# A helical minibinder against a Persephonella thioredoxin

A site built largely from loops poses a mixed chemical problem. Its exposed backbone needs hydrogen-bond partners, its aromatic and aliphatic side chains need cover from water, and lysines lie close by. The target here is a thiol-disulfide isomerase or thioredoxin from Persephonella, possibly a single domain of it, and the binder is a 66-residue miniprotein. All structures and outcomes come from computational prediction, with no binding measured.

Target sequence: MKNIIVSITTAILFFSFMSYGKKAPDVYFEDLNGKKVYVEDFKGKPTVLVFWQLYCHSCKKELPEISKLAKEYEGKVRFYAVVIGTRDILQIEEKKREWGFDLPVLIAGYKAKSAFGIFGTPITVVIDKNLDIKGKIIGSRRTFRLKEILDKVVQE

Starting binder: SSLEEEIEELIEMYGYFLIDEARDLIEKIEAAGGNPPKDDVMELIQTIDDLIDLIEKIIEKIEEAQ

Modelled complex:
């Protein structure tokens, strides 16, 4: 009994760490000018995608914090705020000013949202230079965890 | 991993998060009486849409196993 419980716990922890090695889906986003931005274009440099929505209280808290963190990785890591559920550029720009974050914004259509498995916001995805997903963070107040993942990904 | 493990992961990672968000928003909306803030109502609608998408994903997984 005791050895079985330890083995199950160890397997769950090991499995959790192994789950963030999957390849990023082959999809595209649109920038605010309508230009397509492909996940394949992220190859060669780590990229952070912060998925958010217009009416997301937790996103209002998390995006400014990630925007501050992004300055520590300028030139080393690419950051995008990826909005879902809207294409209203005026409202997107208004939220950016109101909430006080300066990350470049991409728009995700339903295909990109579905392919990344985004059910709720904020969700932060870390993609390494080889297009492997190295982390997926659900919820707000997670900037310390994001920094831990990025410090490892930049060294690789 | 088995179908059951995949469904458990979806529920553990997203399901409880979305349900808790929805409960918190419903409590805020009820506390506001007859004039809840528009942003809270819109956030609840978004949260319900995300729950629907999650349920559809789970159904898709079940159908794929048949």
């Amino acid at each position: 009994m005791k050895n079985i419980i330890v083995s199950i716990t160890t397997a769950i922890l090991f499995f959790s760490f192994m789950s963030y090695g999957k390849k990023a889906p082959d999809v595209y986003f649109e920038d605010l000018n309508g230009k397509k931005v492909y996940v394949e274009d992220f190859k060669g440099k780590p990229t952070v995608l912060v998925f958010w929505q217009l009416y997301c209280h937790s996103c209002k808290k998390e995006l400014p914090e990630i925007s501050k963190l992004a300055k520590e990785y300028e030139g080393k890591v690419r950051f995008y705020a990826v909005v879902i559920g809207t294409r209203d550029i005026l409202q997107i720009e208004e939220k950016k000013r109101e909430w006080g974050f300066d990350l470049p914004v991409l728009i995700a259509g339903y295909k990109a949202k579905s392919a990344f498995g985004i059910f709720g916001t904020p969700i932060t995805v870390v993609i390494d230079k080889n297009l492997d997903i190295k982390g997926k963070i659900i919820g707000s107040r997670r900037t310390f965890r994001l920094k831990e993942i990025l410090d490892k990904v930049v060294q690789e | 991993s088995s179908l059951e493990e995949e469904i458990e992961e979806l529920i553990e990672m997203y399901g409880y998060f979305l349900i808790d968000e929805a409960r918190d928003l419903i409590e805020k909306i009820e506390a506001a009486g007859g004039n809840p803030p528009k942003d809270d109502v819109m956030e609840l609608i978004q949260t319900i849409d995300d729950l629907i998408d999650l349920i559809e994903k789970i159904i898709e997984k079940i159908e794929e196993a048949q």

In the starting model, the binder's first helix lays Met13, Tyr14, Phe17 and Leu18 against a target surface that includes Phe119, Gly120, Ile123 and Ile138. Its second helix runs from the target's loop around Tyr55 toward Lys113 and Phe119. Each variant is made from, and compared with, the best design so far, called the parent. Substituted residues always belong to the binder.

## Around the target's Phe119 and Tyr55

The first variant has valine in place of Glu9, tyrosine in place of Phe17, phenylalanine in place of Leu18 and alanine in place of Leu54. The prediction is that these render the binder far less potent than the parent. In the parent, Glu9 only grazes the target's Phe15, Phe17 meets its Gly120 and Ile138, and both leucines rest against its Phe119. The variant cannot be placed reliably, and no single substitution can be blamed.

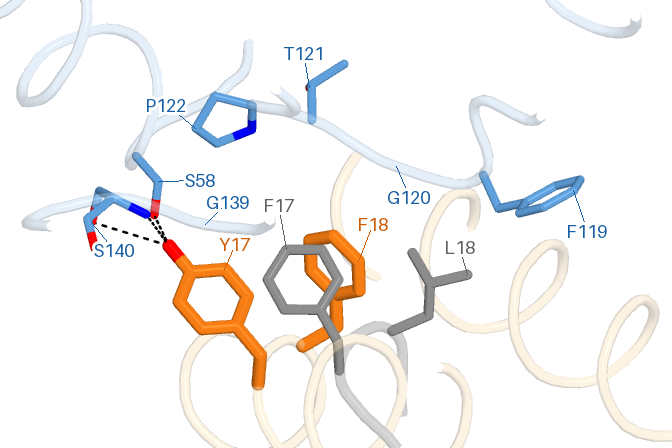
Tyrosine in place of Phe17 and phenylalanine in place of Leu18, with old side chains gray, new ones orange and target residues, including Phe119, Gly120 and Thr121, blue. Only one of the repeated predictions is pictured each time, with dashes for its possible hydrogen bonds; the text goes by what most predictions agree on, which may be fewer bonds.

With valine in place of Lys57, the modelled complex seems more loosely bound. Both side chains touch the target's Phe119, so the contacts do not explain the loss. One possibility is that valine, which branches at its beta carbon, sits less comfortably in the second helix.

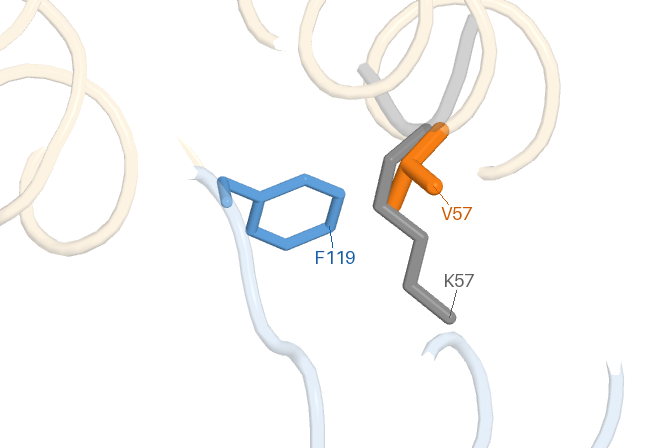
Valine in place of Lys57, beside the target's Phe119.

Threonine in place of Glu43 presumably makes the binder far inferior to the parent in predicted binding. The glutamate lies along the target's Tyr55, Cys56 and His57 and hydrogen-bonds to the backbone of His57, whereas the variant finds no dependable docking position. Threonine is probably too short to reach that backbone, and it lacks the carboxylate that suits an exposed amide NH.

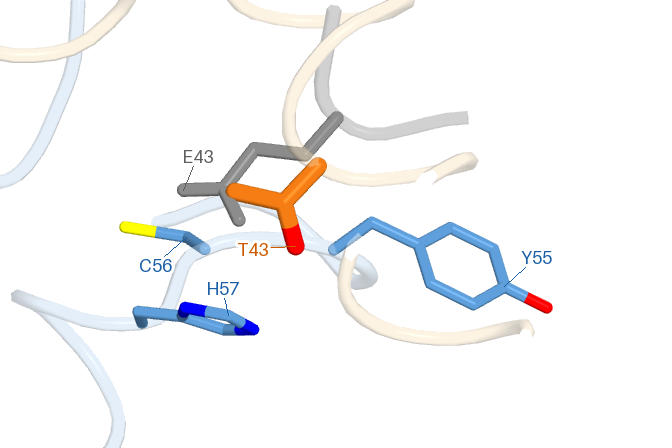
Threonine in place of Glu43, with the target's Tyr55, Cys56 and His57.

## The first helix and the amino terminus

With asparagine in place of Glu21, the binder is expected to gain affinity over the parent. The glutamate only brushes the target's Ser58, and the asparagine makes no lasting contact, so no new interaction accounts for the gain. Removing a poorly partnered charge from the rim may help. This variant becomes the parent.

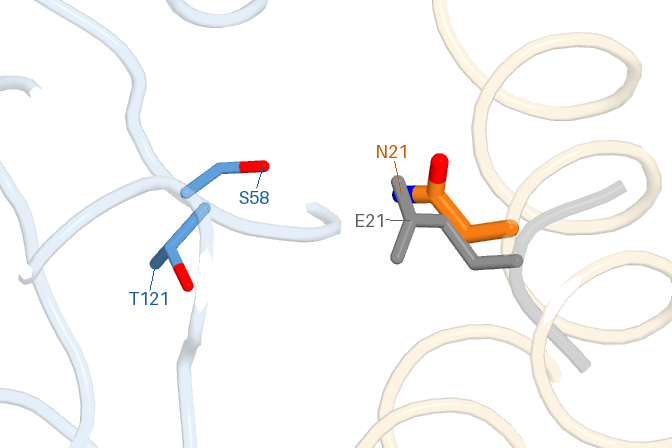
Asparagine in place of Glu21, near the target's Ser58 and Thr121.

Tryptophan in place of Phe17 may render the binder more potent, according to the prediction. In this parent, the phenylalanine covers the target's Gly120, Ile138 and Gly139, and the indole keeps those contacts while adding Thr121 and Ile123. Glycines leave backbone open to a flat ring, and the larger ring appears to fill more of this surface. The tryptophan is carried forward alongside Asn21.

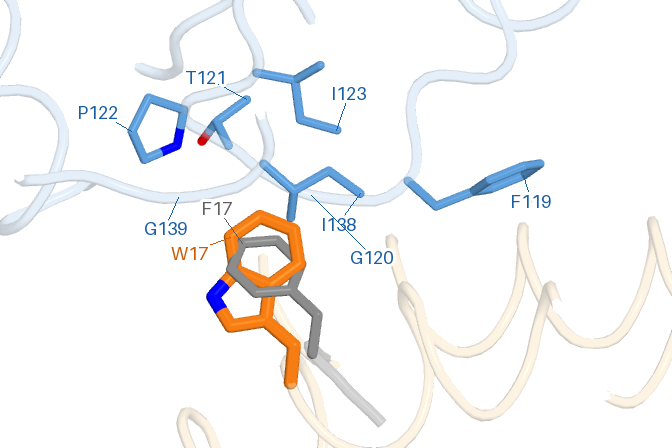
Tryptophan in place of Phe17, among the target's Gly120, Thr121, Ile123, Ile138 and Gly139.

With proline in place of Ser1, the computed complex seems about as tightly bound as before. Neither residue engages the target from this terminal loop, and the parent keeps its serine.

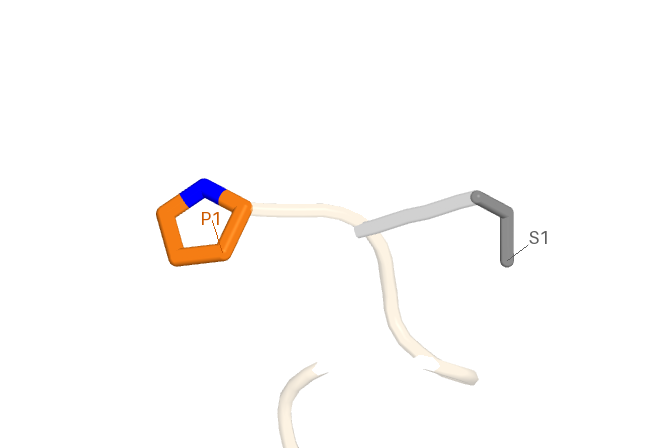
Proline in place of Ser1, with the old binder laid onto the new pose and no target residue near enough to draw.

In predicted binding, phenylalanine in place of Leu18 makes the binder far inferior to the parent. The leucine rests on the target's Phe119, but the new ring lies against Gly120 instead. The binder's Tyr14 also loses its hydrogen bond to the target's Lys136, and its Trp17 loses contact with Ile123. A bulkier, stiffer side chain here seems to unseat its neighbors on the helix.

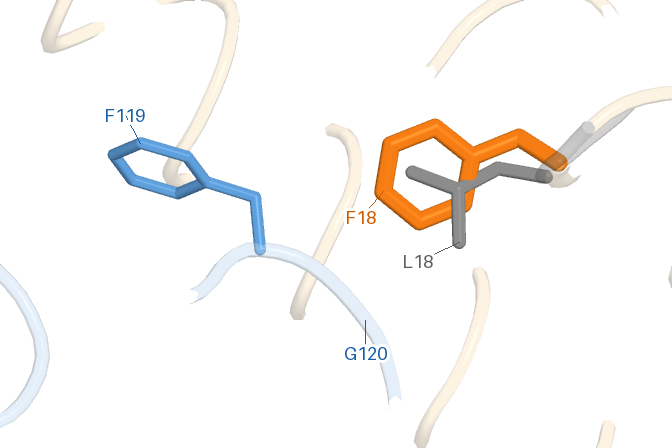
Phenylalanine in place of Leu18, beside the target's Phe119 and Gly120.

## The middle of the second helix

With serine in place of Gln46, the binder is predicted to lose affinity. The glutamine lies against the target's Gln53 and Tyr55 and hydrogen-bonds to the Tyr55 backbone, while serine only skims Gln53. The binder's Asp50 gains a hydrogen bond to the backbone of the target's Gly120, but this apparently does not compensate. Position 46 seems to need reach as well as polarity.

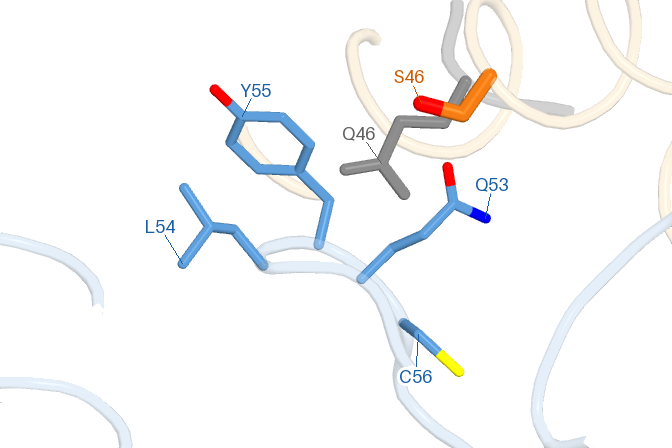
Serine in place of Gln46, facing the target's loop from Gln53 to Cys56.

Glutamine in place of Leu54 is expected to render the binder far less potent. The leucine sits against the target's Phe119, and with glutamine the model settles on no trustworthy arrangement. The two side chains are similar in size, which suggests that the cost lies in putting a polar amide where hydrocarbon covered the aromatic ring.

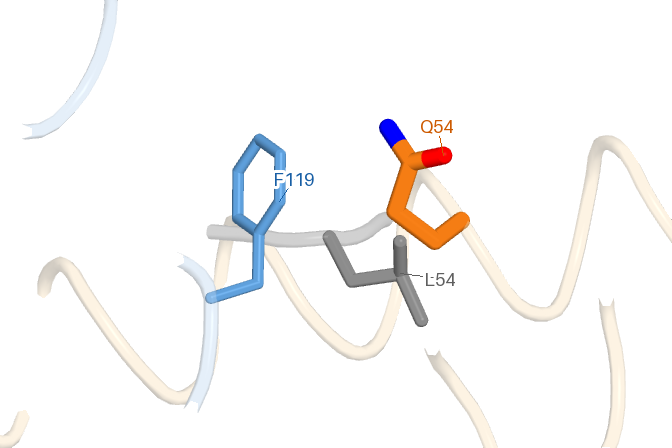
Glutamine in place of Leu54, beside the target's Phe119.

## The surface near the target's Ile138 and Lys113

With aspartate in place of Met13, the modelled complex seems about as tightly bound as the parent's. Methionine lies against the target's Ile138, which aspartate scarcely reaches. That contact appears dispensable, perhaps because the binder's Tyr14 and Trp17 also cover Ile138. The parent is unchanged.

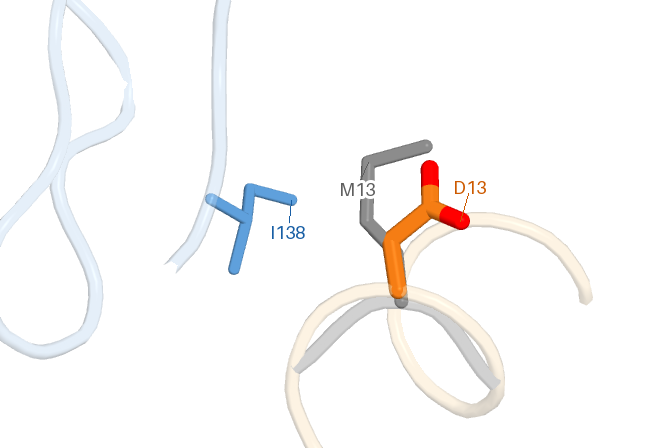
Aspartate in place of Met13, near the target's Ile138.

The next variant has glutamate in place of Tyr14, asparagine in place of Trp17, and tyrosines in place of Leu18 and Asp53. Its predicted binding is far inferior to the parent's. In the parent, Tyr14 touches the target's Phe119, Ile123 and Ile138 and hydrogen-bonds to Lys136, with Trp17 covering the adjoining surface. Leu18 and Asp53 both meet the target's Phe119, and Asp53 forms a salt bridge with its Lys113. No reliable complex emerges, plausibly because smaller polar groups replace the rings at 14 and 17, although the substitutions cannot be separated.

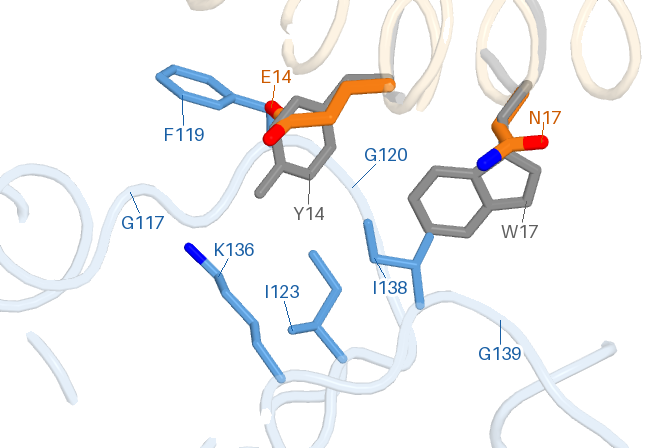
Glutamate in place of Tyr14 and asparagine in place of Trp17, with the variant laid onto the parent's pose near the target's Phe119, Ile123, Lys136 and Ile138.

With threonine in place of Met13, asparagine in place of Asp49, alanine in place of Lys57 and methionine in place of Ile58, the binder shows a computed gain in affinity. Threonine has only a glancing contact with the target's Ile138, alanine still meets Phe119, and positions 49 and 58 stay clear of the target before and after. The binder's Glu43 loses a hydrogen bond to the target's His57, though it keeps the one to that residue's backbone. These contacts do not explain the gain, and no one substitution can take the credit. All four pass into the new parent.

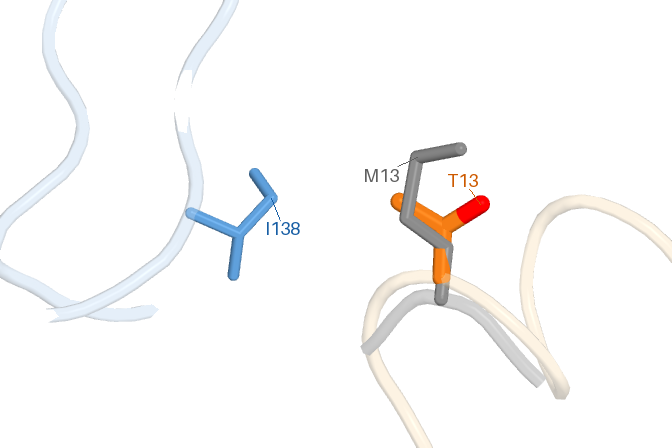
Threonine in place of Met13, near the target's Ile138.

Leucine in place of Glu56 is predicted to leave the binder about equally potent. The glutamate just brushes the target's Tyr110, and the leucine finds no consistent partner. This position seems too peripheral for added hydrocarbon to help, and Glu56 stays.

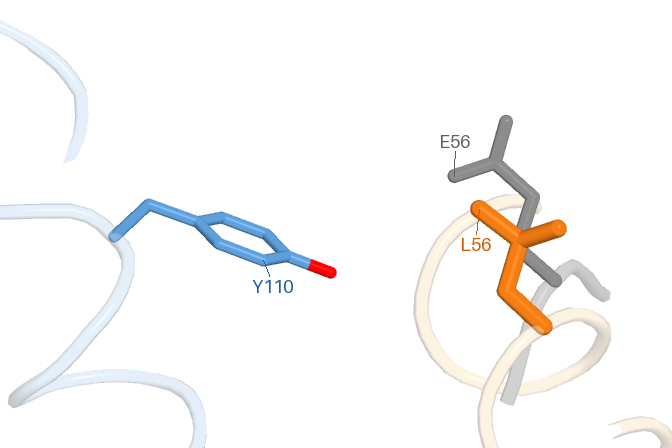
Leucine in place of Glu56, near the target's Tyr110.

## Across both helices

With leucine in place of Tyr14, tyrosines in place of Trp17 and Glu43, and phenylalanine in place of Gln46, the modelled complex seems far more loosely bound. Leucine cannot make the hydrogen bonds that Tyr14 forms with the target's Lys136 and Gly117 backbone, and tyrosine offers less ring surface than Trp17. Bulky rings also replace the side chains that hydrogen-bond to the backbone of the target's Tyr55 and His57. Any of these could contribute, and the variant's placement is too uncertain to tell.

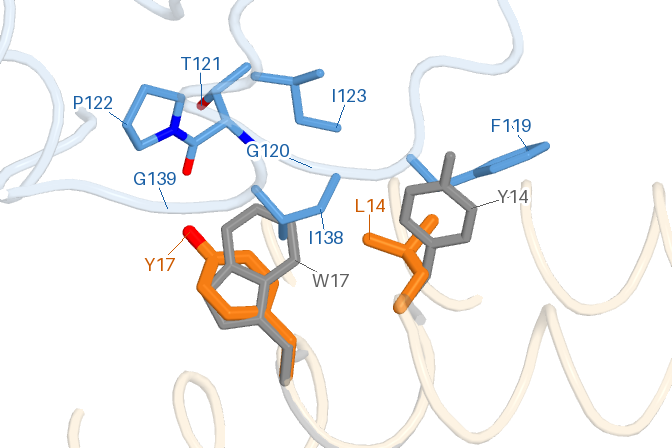
Tyrosine in place of Trp17 and leucine in place of Tyr14, with the variant laid onto the parent's pose near the target's Phe119, Gly120, Ile123 and Ile138.

Leucine in place of Tyr14, methionine in place of Trp17, tyrosine in place of Leu18 and serine in place of Leu54 together make the binder far inferior in predicted binding. The rings that cover the target's Ile123 and Ile138 are gone, as are both leucines that meet its Phe119, and no credible binding geometry results. Keeping positions 14 and 17 hydrophobic does not suffice in this combination, though the other substitutions could explain the loss by themselves.

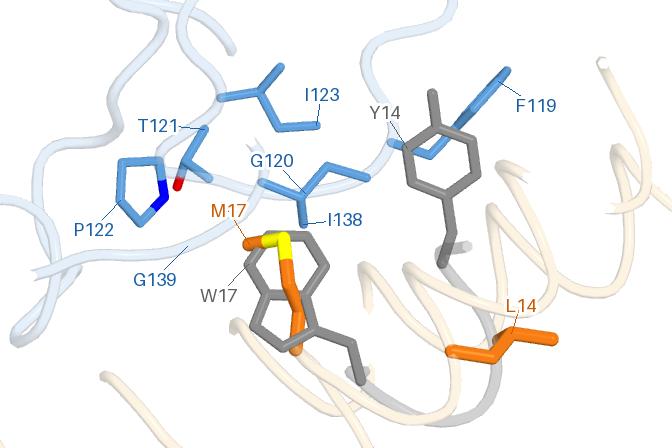
Methionine in place of Trp17 and leucine in place of Tyr14, with the target's Phe119, Gly120, Ile123 and Ile138.

With arginine in place of Leu18, isoleucine in place of Met42, glutamine in place of Glu43 and leucine in place of Gln46, the binder is expected to suffer a large loss in affinity. It docks differently. Position 18 leaves the target's Phe119 and hydrogen-bonds to Gln53 and the backbone of Leu54 and Tyr55. Positions 42, 43 and 46 leave the target's Tyr55 loop for the surface around Ile138, where the new glutamine hydrogen-bonds to the backbone of Gly117 and Phe119. The helices roughly trade partners, and the new contacts apparently fall well short of replacing the old.

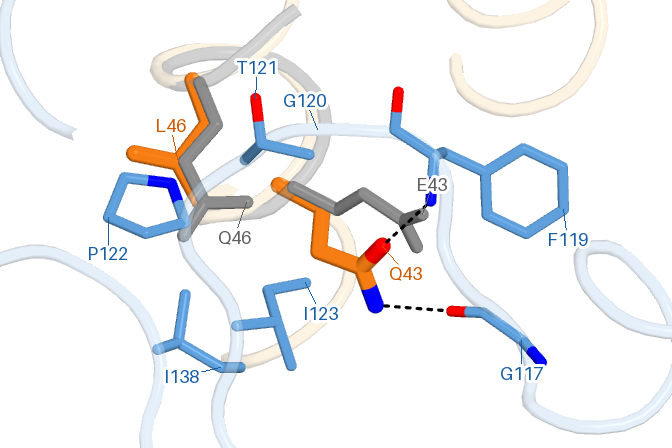
Glutamine in place of Glu43 and leucine in place of Gln46, with the old binder laid onto the new pose near the target's Gly117, Phe119, Ile123 and Ile138.

## What the site asks of a binder

The best design differs from the start by Thr13, Trp17, Asn21, Asn49, Ala57 and Met58. It is predicted to bind far better, and its interface is modelled with confidence.

Final binder: SSLEEEIEELIETYGYWLIDNARDLIEKIEAAGGNPPKDDVMELIQTINDLIDLIEAMIEKIEEAQ

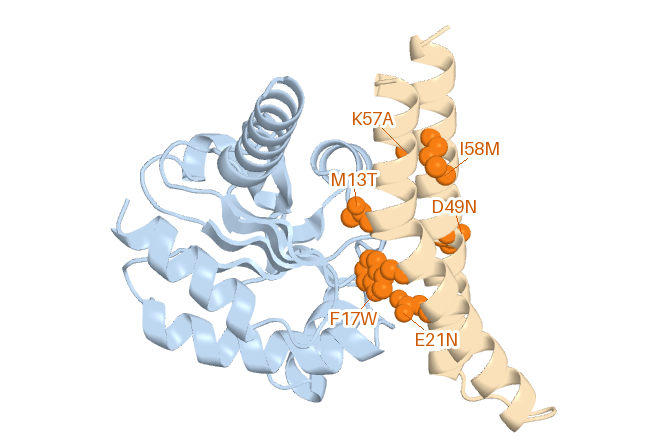
The whole final complex, with the target pale blue, the binder pale orange and the side chains that differ from the start as orange spheres.

The predictions favor a broad aromatic ring at binder position 17, where tryptophan covers the target's Gly120, Thr121, Ile123 and Ile138. Tyr14 beside it combines packing with hydrogen bonds, although it is never changed alone. Around the target's Phe119, they favor leucines at 18 and 54. Against the target's Tyr55 loop, they favor long polar side chains that reach the backbone, namely Glu43 and Gln46. The binder's Asp39 and Met42 on Tyr55, Asp50 on Gln53 and Asp53 on Lys113 complete the interface, but none is tested singly.

Positions 1, 13 and 56 tolerate the changes tried, and position 21 does better with asparagine than with glutamate. The predictions argue against phenylalanine at 18, a polar residue at 54, short side chains at 43 or 46, valine at 57, and replacing several central contact residues at once.